# Mutating a nanobody against archaeal ribonuclease P protein component 1

The target was ribonuclease P protein component 1 from Archaea: MEFNKKRLAISELIGLDVKIIESENRLNMGIKGKIIDETKNMFIIKTKETRKKIIKDQCVFEFKFNGKNIQINGKSLSVRPEERIKQR

The starting binder was this nanobody, numbered sequentially along its chain: QLQLQESGPGLVKPSETLSLTCTVSGGSVSSALYSWGWIRQPPGKGLEWIGHIFRSGYTSYNPSLENRVTISVDTSKNQFSLKLSSVTAADTAVYYCARIEHLFLGRYRIDVRGQGTLVTVSS

Modelled complex:
């Protein structure tokens, strides 16, 4: 059973603000920044001081989208950007 | 195998606080990538998401209820709880606890759900 609260644009995550709200690697907890690049399995997140390589499927991310917060398990984001359009 | 069980009073007086506990067995509330949530179904109506909590204490609530809702997790008891204050007859529903998976496009999926407990708000 699914509850559809909010939707992200499925083609473009680069440029979005993101916060890591849960992670299997606790050193990633609370990392906050802007996604500047993406591969199948990773985000590159620009923080205030540095760039972080973040493994998607180890984290739950919070995106701010149209003034609303959306939580997404990074496992569901572990596809290439161009293939994300088929993901449901 | 993971199981969830609701417990708490089945009858609550108007203006009082509805309080439920979900006990998790066969798994842990400390799982990092799931959240733990509450949903309800008023009589003759569809399911309504109330809110959820991650093991870190991070919460997200339905905006229509957020000023009356508190969800907590107690990792030492492997439990999480719901408090809904200032109840009225409109809060009469079957209440379910659930483990929630957070999918692409911001969808929530109920991965595991309890059997549900009816809570009636009545004088």
């Amino acid at each position: 059973m699914e509850f559809n609260k909010k939707r992200l644009a499925i083609s473009e995550l680069i440029g979005l603000d993101v916060k890591i709200i849960e992670s299997e690697n606790r050193l990633n907890m609370g990392i906050k920044g802007k996604i500047i690049d993406e591969t199948k399995n990773m985000f590159i997140i620009k923080t205030k001081e540095t760039r972080k390589k973040i493994i998607k499927d180890q984290c739950v991310f919070e995106f701010k989208f149209n003034g609303k917060n959306i939580q997404i398990n990074g496992k569901s984001l572990s596809v290439r950007p161009e293939e994300r359009i088929k993901q449901r | 195998q993971l199981q969830l069980q609701e417990s708490g009073p089945g009858l609550v007086k108007p203006s009082e606080t509805l309080s439920l506990t979900c006990t998790v067995s066969g798994g842990s509330v400390s799982s990092a990538l799931y959240s733990w949530g509450w949903i309800r179904q008023p009589p003759g109506k569809g399911l309504e998401w109330i809110g959820h909590i991650f093991r870190s204490g991070y919460t997200s609530y339905n905006p229509s209820l957020e000023n009356r809702v508190t969800i907590s997790v107690d990792t030492s008891k492997n439990q999480f709880s719901l408090k809904l204050s200032s109840v009225t007859a409109a809060d009469t529903a079957v209440y379910y606890c659930a483990r929630i998976e957070h999918l692409f496009l911001g969808r929530y999926r109920i991965d595991v759900r309890g059997q549900g407990t009816l809570v009636t708000v009545s004088s």

None of these binders was made or assayed, and all structures and effects on binding are computed predictions.

## CDR3 and the target's N-terminal stretch

Trial 1 made the binder mutation Arg107→Gly in CDR3, removing a side chain that lay against target Asn4 and near the like charge of target Arg7. The mutation was predicted to weaken binding greatly, and the starting design remained the running best. No reliable binding mode emerged. Any relief from charge repulsion was probably outweighed by lost packing or by the extra backbone freedom of glycine.

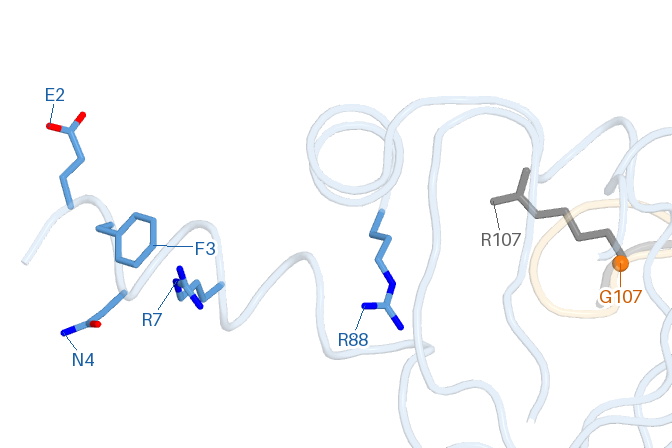
Arg107→Gly near target Asn4 and Arg7, with the old side chain in gray, the new one in orange and target residues in blue. Each close-up shows one of several predicted models, with close polar atoms joined by dashes; the description keeps to bonds found in a majority of the models.

In trial 2, Phe104→Val replaced a ring that touched target Ile10, Leu77 and Arg84, at a position whose backbone hydrogen-bonded to target Ser76. The prediction was for weaker binding. The variant could not be placed with confidence, but valine may be too short to span these residues.

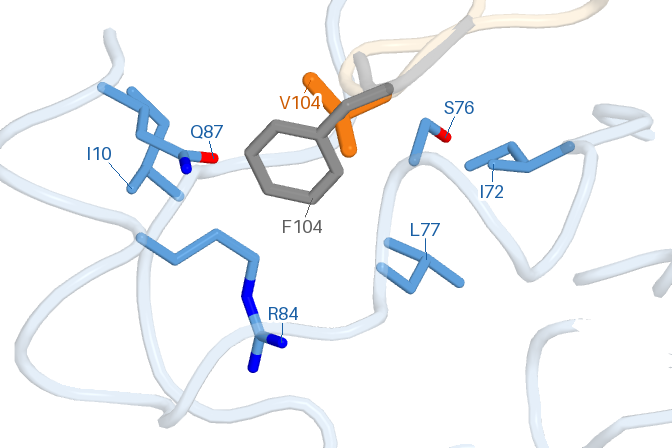
Phe104→Val beside target Ile10, Ser76, Leu77 and Arg84.

Trial 3 combined His52→Gln/Tyr108→Val/Arg109→Tyr. The CDR2 histidine had hydrogen-bonded to target Gln71, and the arginine had rested on target Glu2. The tyrosine had touched target Phe3 and Lys5 while pairing with the backbone of Phe3. Together the mutations were predicted to be severely damaging. They gave no dependable complex, and the loss could not be assigned to any one of them.

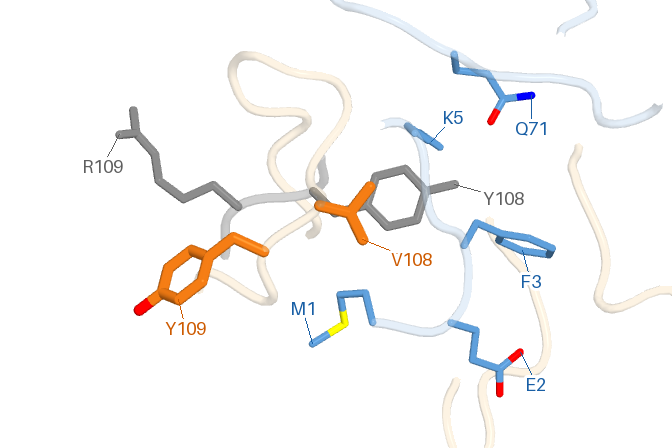
Tyr108→Val/Arg109→Tyr with target Glu2, Phe3 and Lys5.

Trial 4 introduced Leu105→Pro where the leucine had touched target Ile10. This was predicted to strengthen binding greatly, and the variant became the running best. The proline lay against target Arg7 and Leu8 and formed a backbone hydrogen bond with Leu8. Next door, binder Phe104 exchanged target Ile10 for Leu8 and Ile72. Proline restricts its own backbone, so it may have held CDR3 in a shape that fitted this surface.

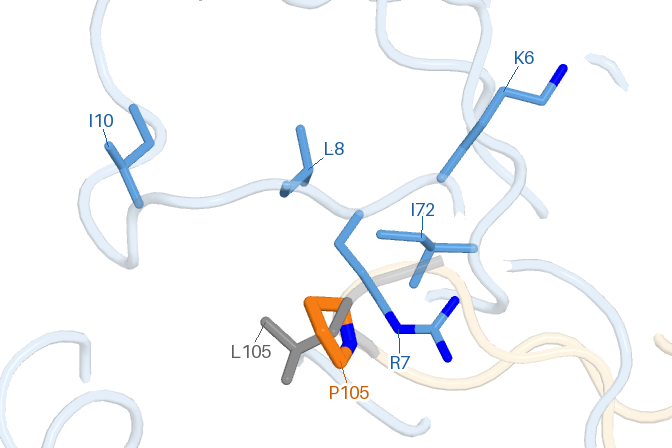
Leu105→Pro among target Arg7, Leu8 and Ile10.

## The strand around target Glu22 and the loop around Phe3

With Pro105 carried forward, trial 5 tested Ser56→Gln in CDR2. The serine had hydrogen-bonded to target Glu22 through both backbone and side chain. Predicted binding fell sharply. No trustworthy arrangement was found, though a plausible reading is that glutamine was too long for a position so close to the target strand.

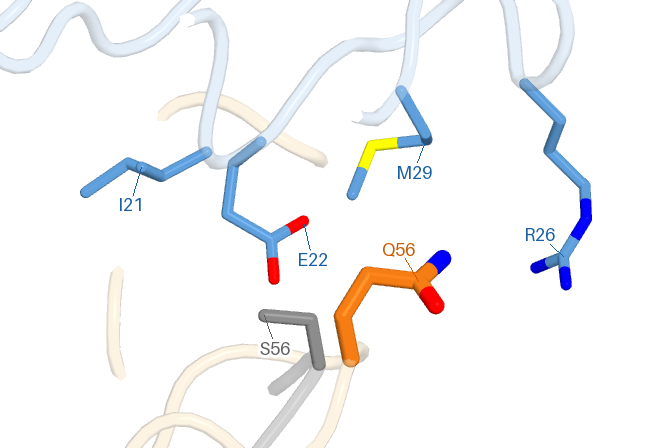
Ser56→Gln near target Ile21, Glu22 and Met29.

Trial 6 applied Leu33→Gly/Ser56→Thr/Tyr108→Leu. In the running best, the CDR1 leucine touched target Cys59 and Val60, and its backbone bonded to target Asn73. The serine bonded to target Glu22, and the tyrosine lay against target Phe3 and Asn4. The combination was predicted to be advantageous, and all three mutations joined Pro105 in the running best.

The backbone of binder Gly33 now bonded to target Glu22 as well as Asn73. Binder Thr56 hydrogen-bonded to the backbone of target Ile21 and touched target Glu22 and Met29, while binder Leu108 both packed against target Phe3 and paired with its backbone. These gains may have outweighed the contacts that binder Phe54 and Arg55 lost around target Glu22, but no single mutation could be credited.

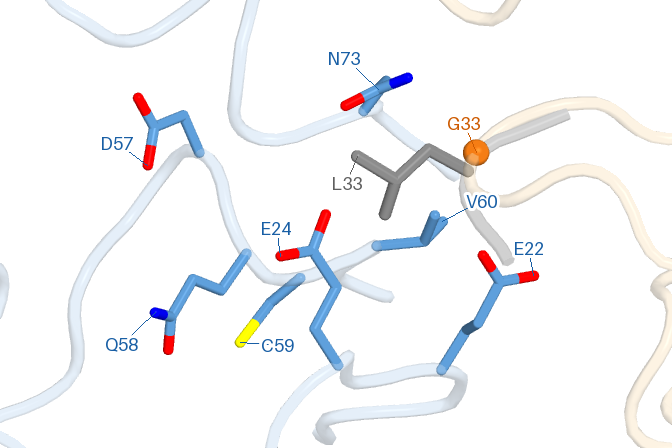
Leu33→Gly with target Glu22, Cys59, Val60 and Asn73.

Trial 7, Leu108→Ile, moved the branch point of the side chain that lay on target Phe3. The swap was predicted to be tolerated, with no clear gain, so leucine stayed. Isoleucine touched target Asn4 instead and lacked the backbone bond, which suggested that this position's contacts with Phe3 were dispensable.

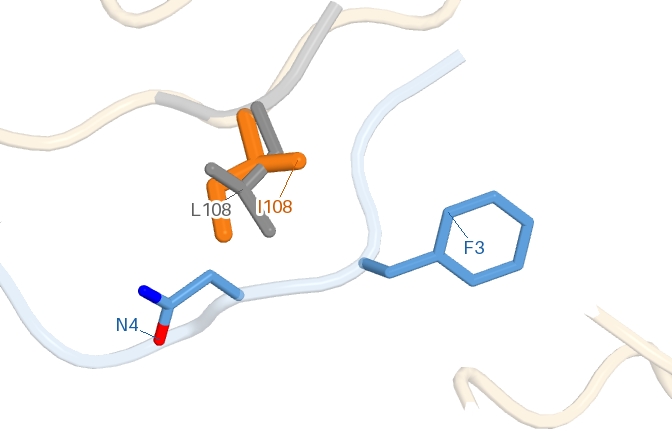
Leu108→Ile beside target Phe3 and Asn4.

In trial 8, Arg55→Tyr/Tyr58→Asn/Leu108→Thr altered both CDR2 and CDR3. The arginine had formed a salt bridge with target Glu22, the tyrosine had covered target Ile21 and hydrogen-bonded to target Glu62, and the leucine had met target Phe3. Binding was predicted to be far weaker. The nanobody shifted, leaving its Tyr55 grazing target Gln71, its Asn58 grazing target Asn69 and its Thr108 without a lasting partner. Losing a charge pair and nonpolar packing together probably unseated it.

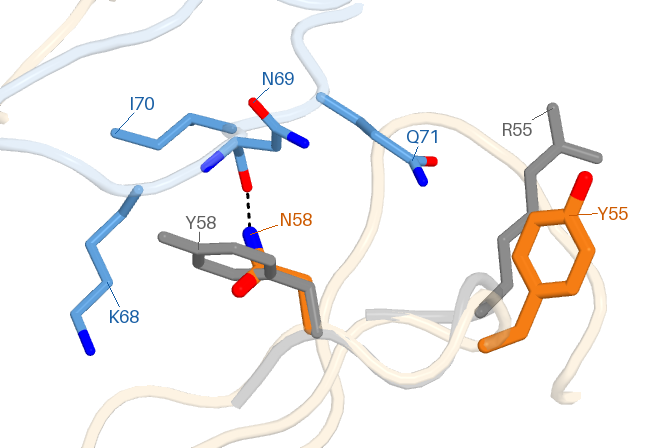
Arg55→Tyr/Tyr58→Asn near target Asn69 and Gln71, with the old binder superimposed on the new pose.

## Aromatic contacts and the CDR3 loop

Trial 9 made Gly33→Leu/Phe54→Tyr/Phe104→Tyr. The glycine had bonded to target Glu22 and Asn73. Binder Phe54 had covered target Ile21, Val60 and Gln71, and binder Phe104 had nestled among target Leu8, Ile72, Ser76, Leu77 and Arg84. This set was predicted to be highly damaging.

Binder Leu33 touched target Glu24, Gln58 and Cys59 but lacked the bond to Glu22, and binder Tyr54 traded target Gln71 for Glu22. Binder Tyr104 retained only its packing against target Ser76. A hydroxyl may be costly to bury in that largely nonpolar site, although the other two mutations could have contributed.

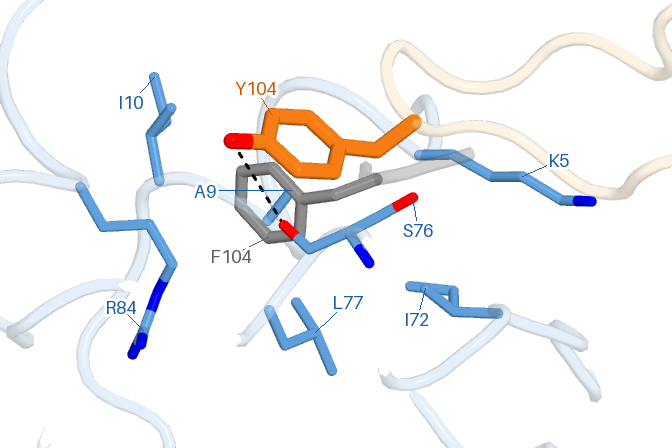
Phe104→Tyr with target Ile72, Ser76, Leu77 and Arg84.

Trial 10 brought together Tyr58→Phe/Arg107→Lys/Arg109→Lys. The tyrosine had contacted target Ile21 and Glu62. Binder Arg107 by now formed a salt bridge with target Glu2 and lay against target Arg7, whereas binder Arg109 only brushed target Met1. Predicted binding was about unchanged, and the running best was kept.

Binder Phe58 lost the hydrogen bond to target Glu62 but kept the packing and added target Gln71. Binder Lys107 preserved the salt bridge and touched target Asn4, while Lys109 stayed at the fringe. Keeping the ring and the charges was apparently enough.

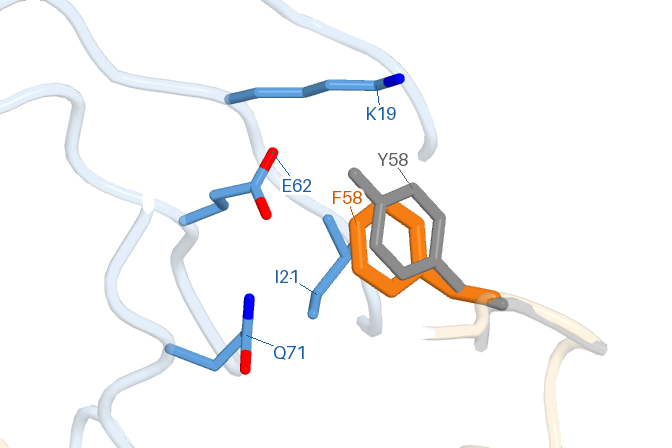
Tyr58→Phe beside target Ile21, Glu62 and Gln71.

In trial 11, Arg55→Asp/Ser60→His/Leu108→Met replaced the arginine paired with target Glu22, a serine that skimmed target Gln71 and the leucine on target Phe3. A large loss of binding was predicted. The complex could not be modelled reliably. Repulsion between aspartate and target Glu22 was a likely contributor, but the trial did not isolate it.

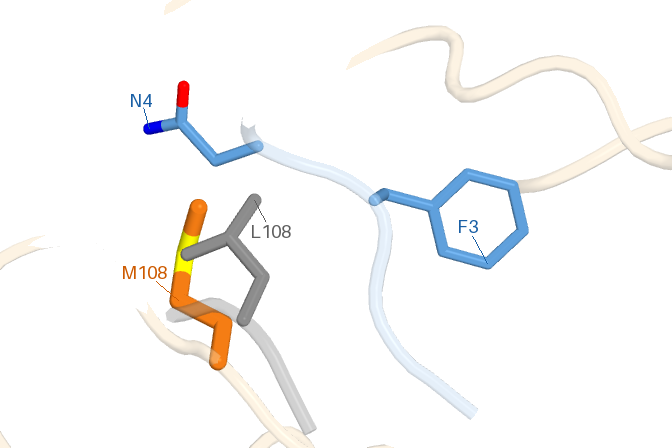
Leu108→Met near target Phe3 and Asn4, with the variant superimposed on the earlier design's pose.

Trial 12 tested Pro105→Ser, at the residue that touched target Arg7 and Leu8 and bonded to the latter's backbone. The mutation was predicted to weaken binding severely, and no convincing placement remained. Serine has the same backbone carbonyl to offer, so proline's advantage over both serine and leucine probably came from the shape and rigidity of its ring.

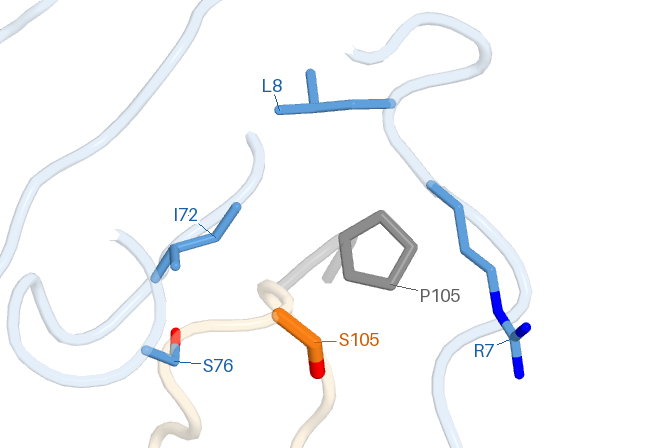
Pro105→Ser beside target Arg7 and Leu8, with the variant overlaid on the earlier design's pose.

## CDR2 and the target's strands

Trial 13, Thr56→Ser, removed a methyl group from the residue that bonded to the backbone of target Ile21 and touched target Glu22 and Met29. It was predicted to be roughly neutral, and threonine was retained. Serine made the same contacts, suggesting that a small hydroxyl-bearing side chain sufficed. Elsewhere, binder Leu108 lost its hold on target Phe3, again with little apparent cost.

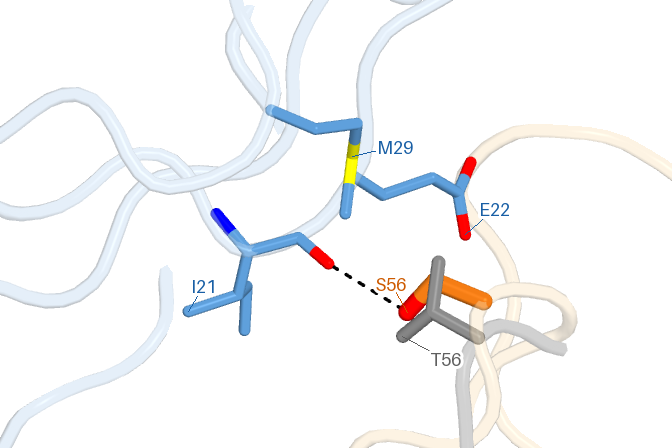
Thr56→Ser with target Ile21, Glu22 and Met29.

Trial 14 combined Arg55→Lys/Tyr58→Phe/Arg109→Asp. The old residues had provided, respectively, the salt bridge to target Glu22, contacts with target Ile21 and Glu62, and a glancing touch on target Met1. The variant was predicted to bind more weakly.

In a shifted complex, binder Lys55 touched target Glu22 without a salt bridge, binder Phe58 kept its packing, and binder Asp109 had no stable contact. Because Phe58 had been tolerated in trial 10, the lost bridge or the new negative charge seemed the likelier cause.

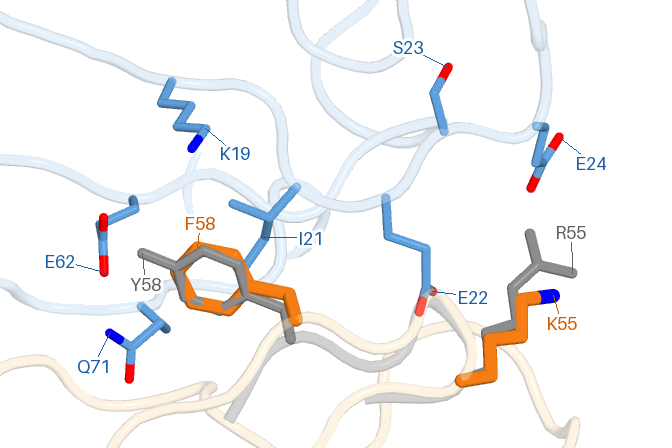
Arg55→Lys/Tyr58→Phe near target Ile21, Glu22 and Glu62.

In trial 15, Thr56→Ile changed the residue bonded to the backbone of target Ile21 and lying against target Glu22 and Met29. It was predicted to be very damaging, and the binder's position became uncertain. Isoleucine is branched like threonine but is larger and has no hydroxyl. Taken with the serine and glutamine results, this pointed to a tight site suited to a short hydrogen-bonding side chain.

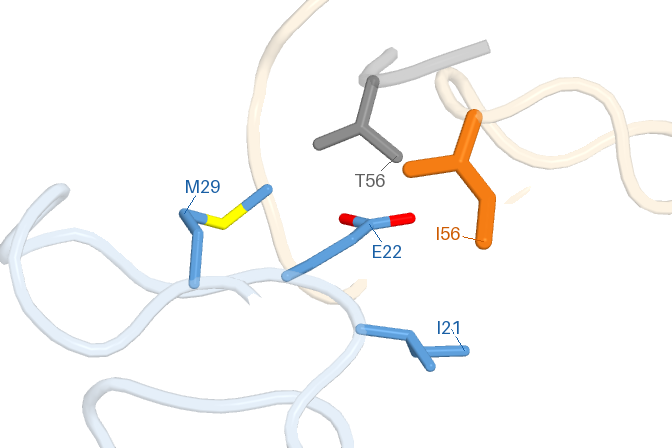
Thr56→Ile beside target Ile21, Glu22 and Met29.

Trial 16 made Tyr58→Phe/His102→Phe/Arg109→Lys. The CDR3 histidine had rested on target Gln71 and Ile72 and paired with the backbone of target Asn73. The tyrosine had met target Ile21 and Glu62, and the arginine had scarcely reached target Met1. Predicted binding dropped steeply, leaving no reliable structure to inspect. The other two mutations had been tolerated in trial 10, so suspicion fell on His102→Phe, whose larger, nonpolar ring may have fitted poorly beside the target's polar groups.

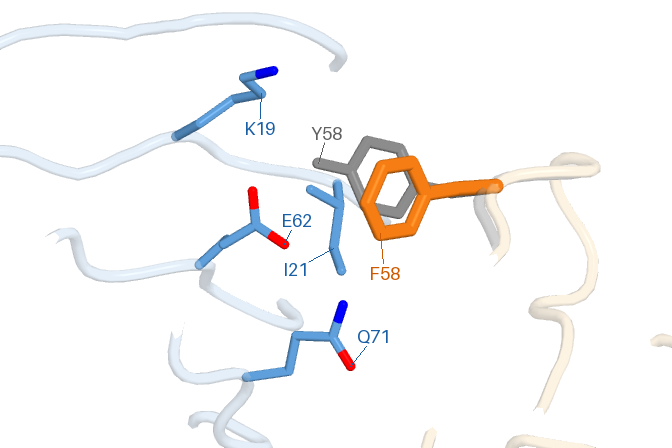
Tyr58→Phe near target Ile21, Glu62 and Gln71, with the variant placed on the earlier design's pose.

Trial 17 tested Arg55→Met alone, at the residue that both lay against target Glu22 and formed a salt bridge with it. Much weaker binding was predicted, with no well-defined complex. Methionine offers a long, flexible chain without a charge, so arginine's charged end was probably what mattered here.

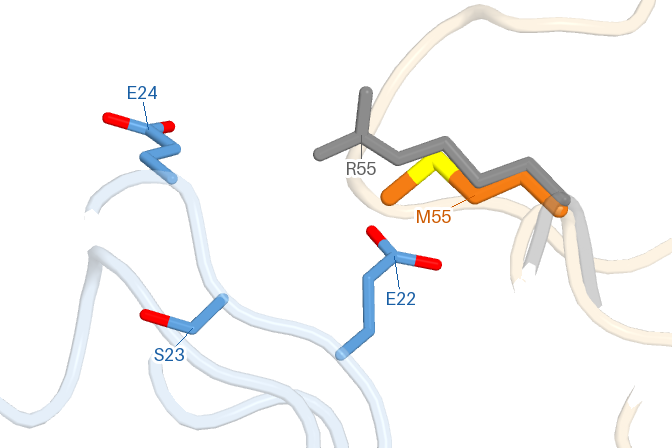
Arg55→Met beside target Glu22, Ser23 and Glu24, with the variant overlaid on the earlier design's pose.

In trial 18, Phe54→Leu/Arg55→Lys/Thr56→Asp changed three neighbours in CDR2. The phenylalanine had covered target Ile21, Val60 and Gln71, the arginine had paired with target Glu22, and the threonine had bonded to the backbone of target Ile21. The combination was predicted to be strongly damaging and yielded no credible binding mode. Reduced packing, a poorer salt bridge and an acid beside target Glu22 were all possible reasons.

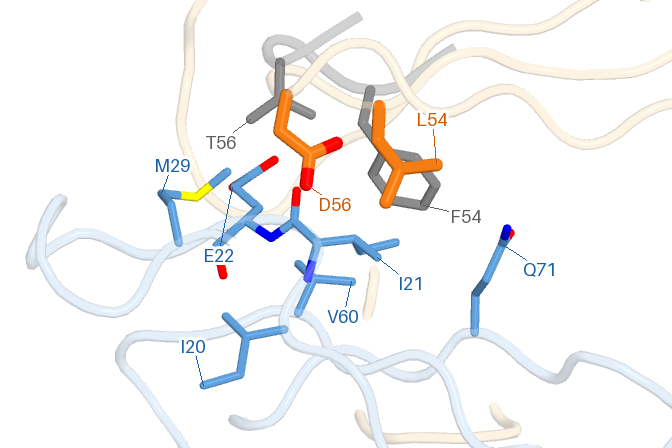
Phe54→Leu/Thr56→Asp near target Ile21, Glu22, Met29 and Val60, with the variant superimposed on the earlier design's pose.

## The interface as a whole

The best design overall was the variant from trial 6, which differed from the start by Leu33→Gly/Ser56→Thr/Leu105→Pro/Tyr108→Leu. It was predicted to bind far more strongly than the starting nanobody, and its interface was modelled with moderate confidence.

Its sequence was: QLQLQESGPGLVKPSETLSLTCTVSGGSVSSAGYSWGWIRQPPGKGLEWIGHIFRTGYTSYNPSLENRVTISVDTSKNQFSLKLSSVTAADTAVYYCARIEHLFPGRLRIDVRGQGTLVTVSS

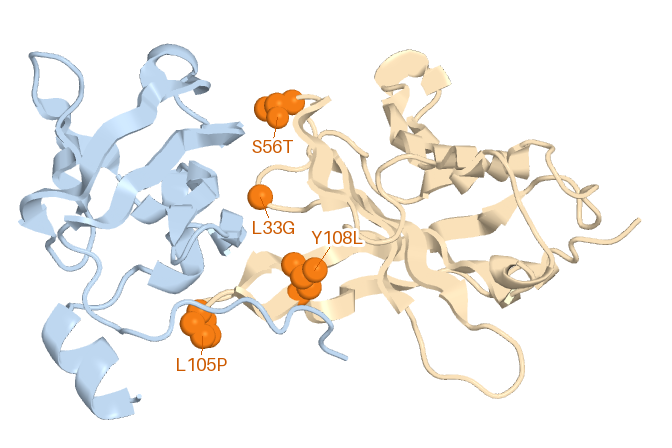
The whole final complex, with the target in pale blue, the binder in pale orange and the side chains that differ from the start as orange spheres.

In the binder's CDR3, the predictions favored proline at 105 against target Arg7 and Leu8, and phenylalanine at 104 among target Leu8, Ile72, Leu77 and Arg84. Less directly, they supported histidine at 102 and a long, positively charged residue at 107 near target Glu2. Either leucine or isoleucine served at 108.

In CDR2, they favored arginine at 55 to pair with target Glu22, and threonine or serine at 56 to reach the backbone of target Ile21. Evidence from combined mutations also supported phenylalanine at 54, an aromatic ring with or without a hydroxyl at 58, and glycine at 33 in CDR1.

The predictions argued most directly against binders with valine at 104, leucine or serine at 105, glycine at 107, uncharged methionine at 55 or a bulkier side chain at 56. More tentatively, they disfavored tyrosine at 104, phenylalanine at 102, lysine at 55 and acidic residues facing target Glu22.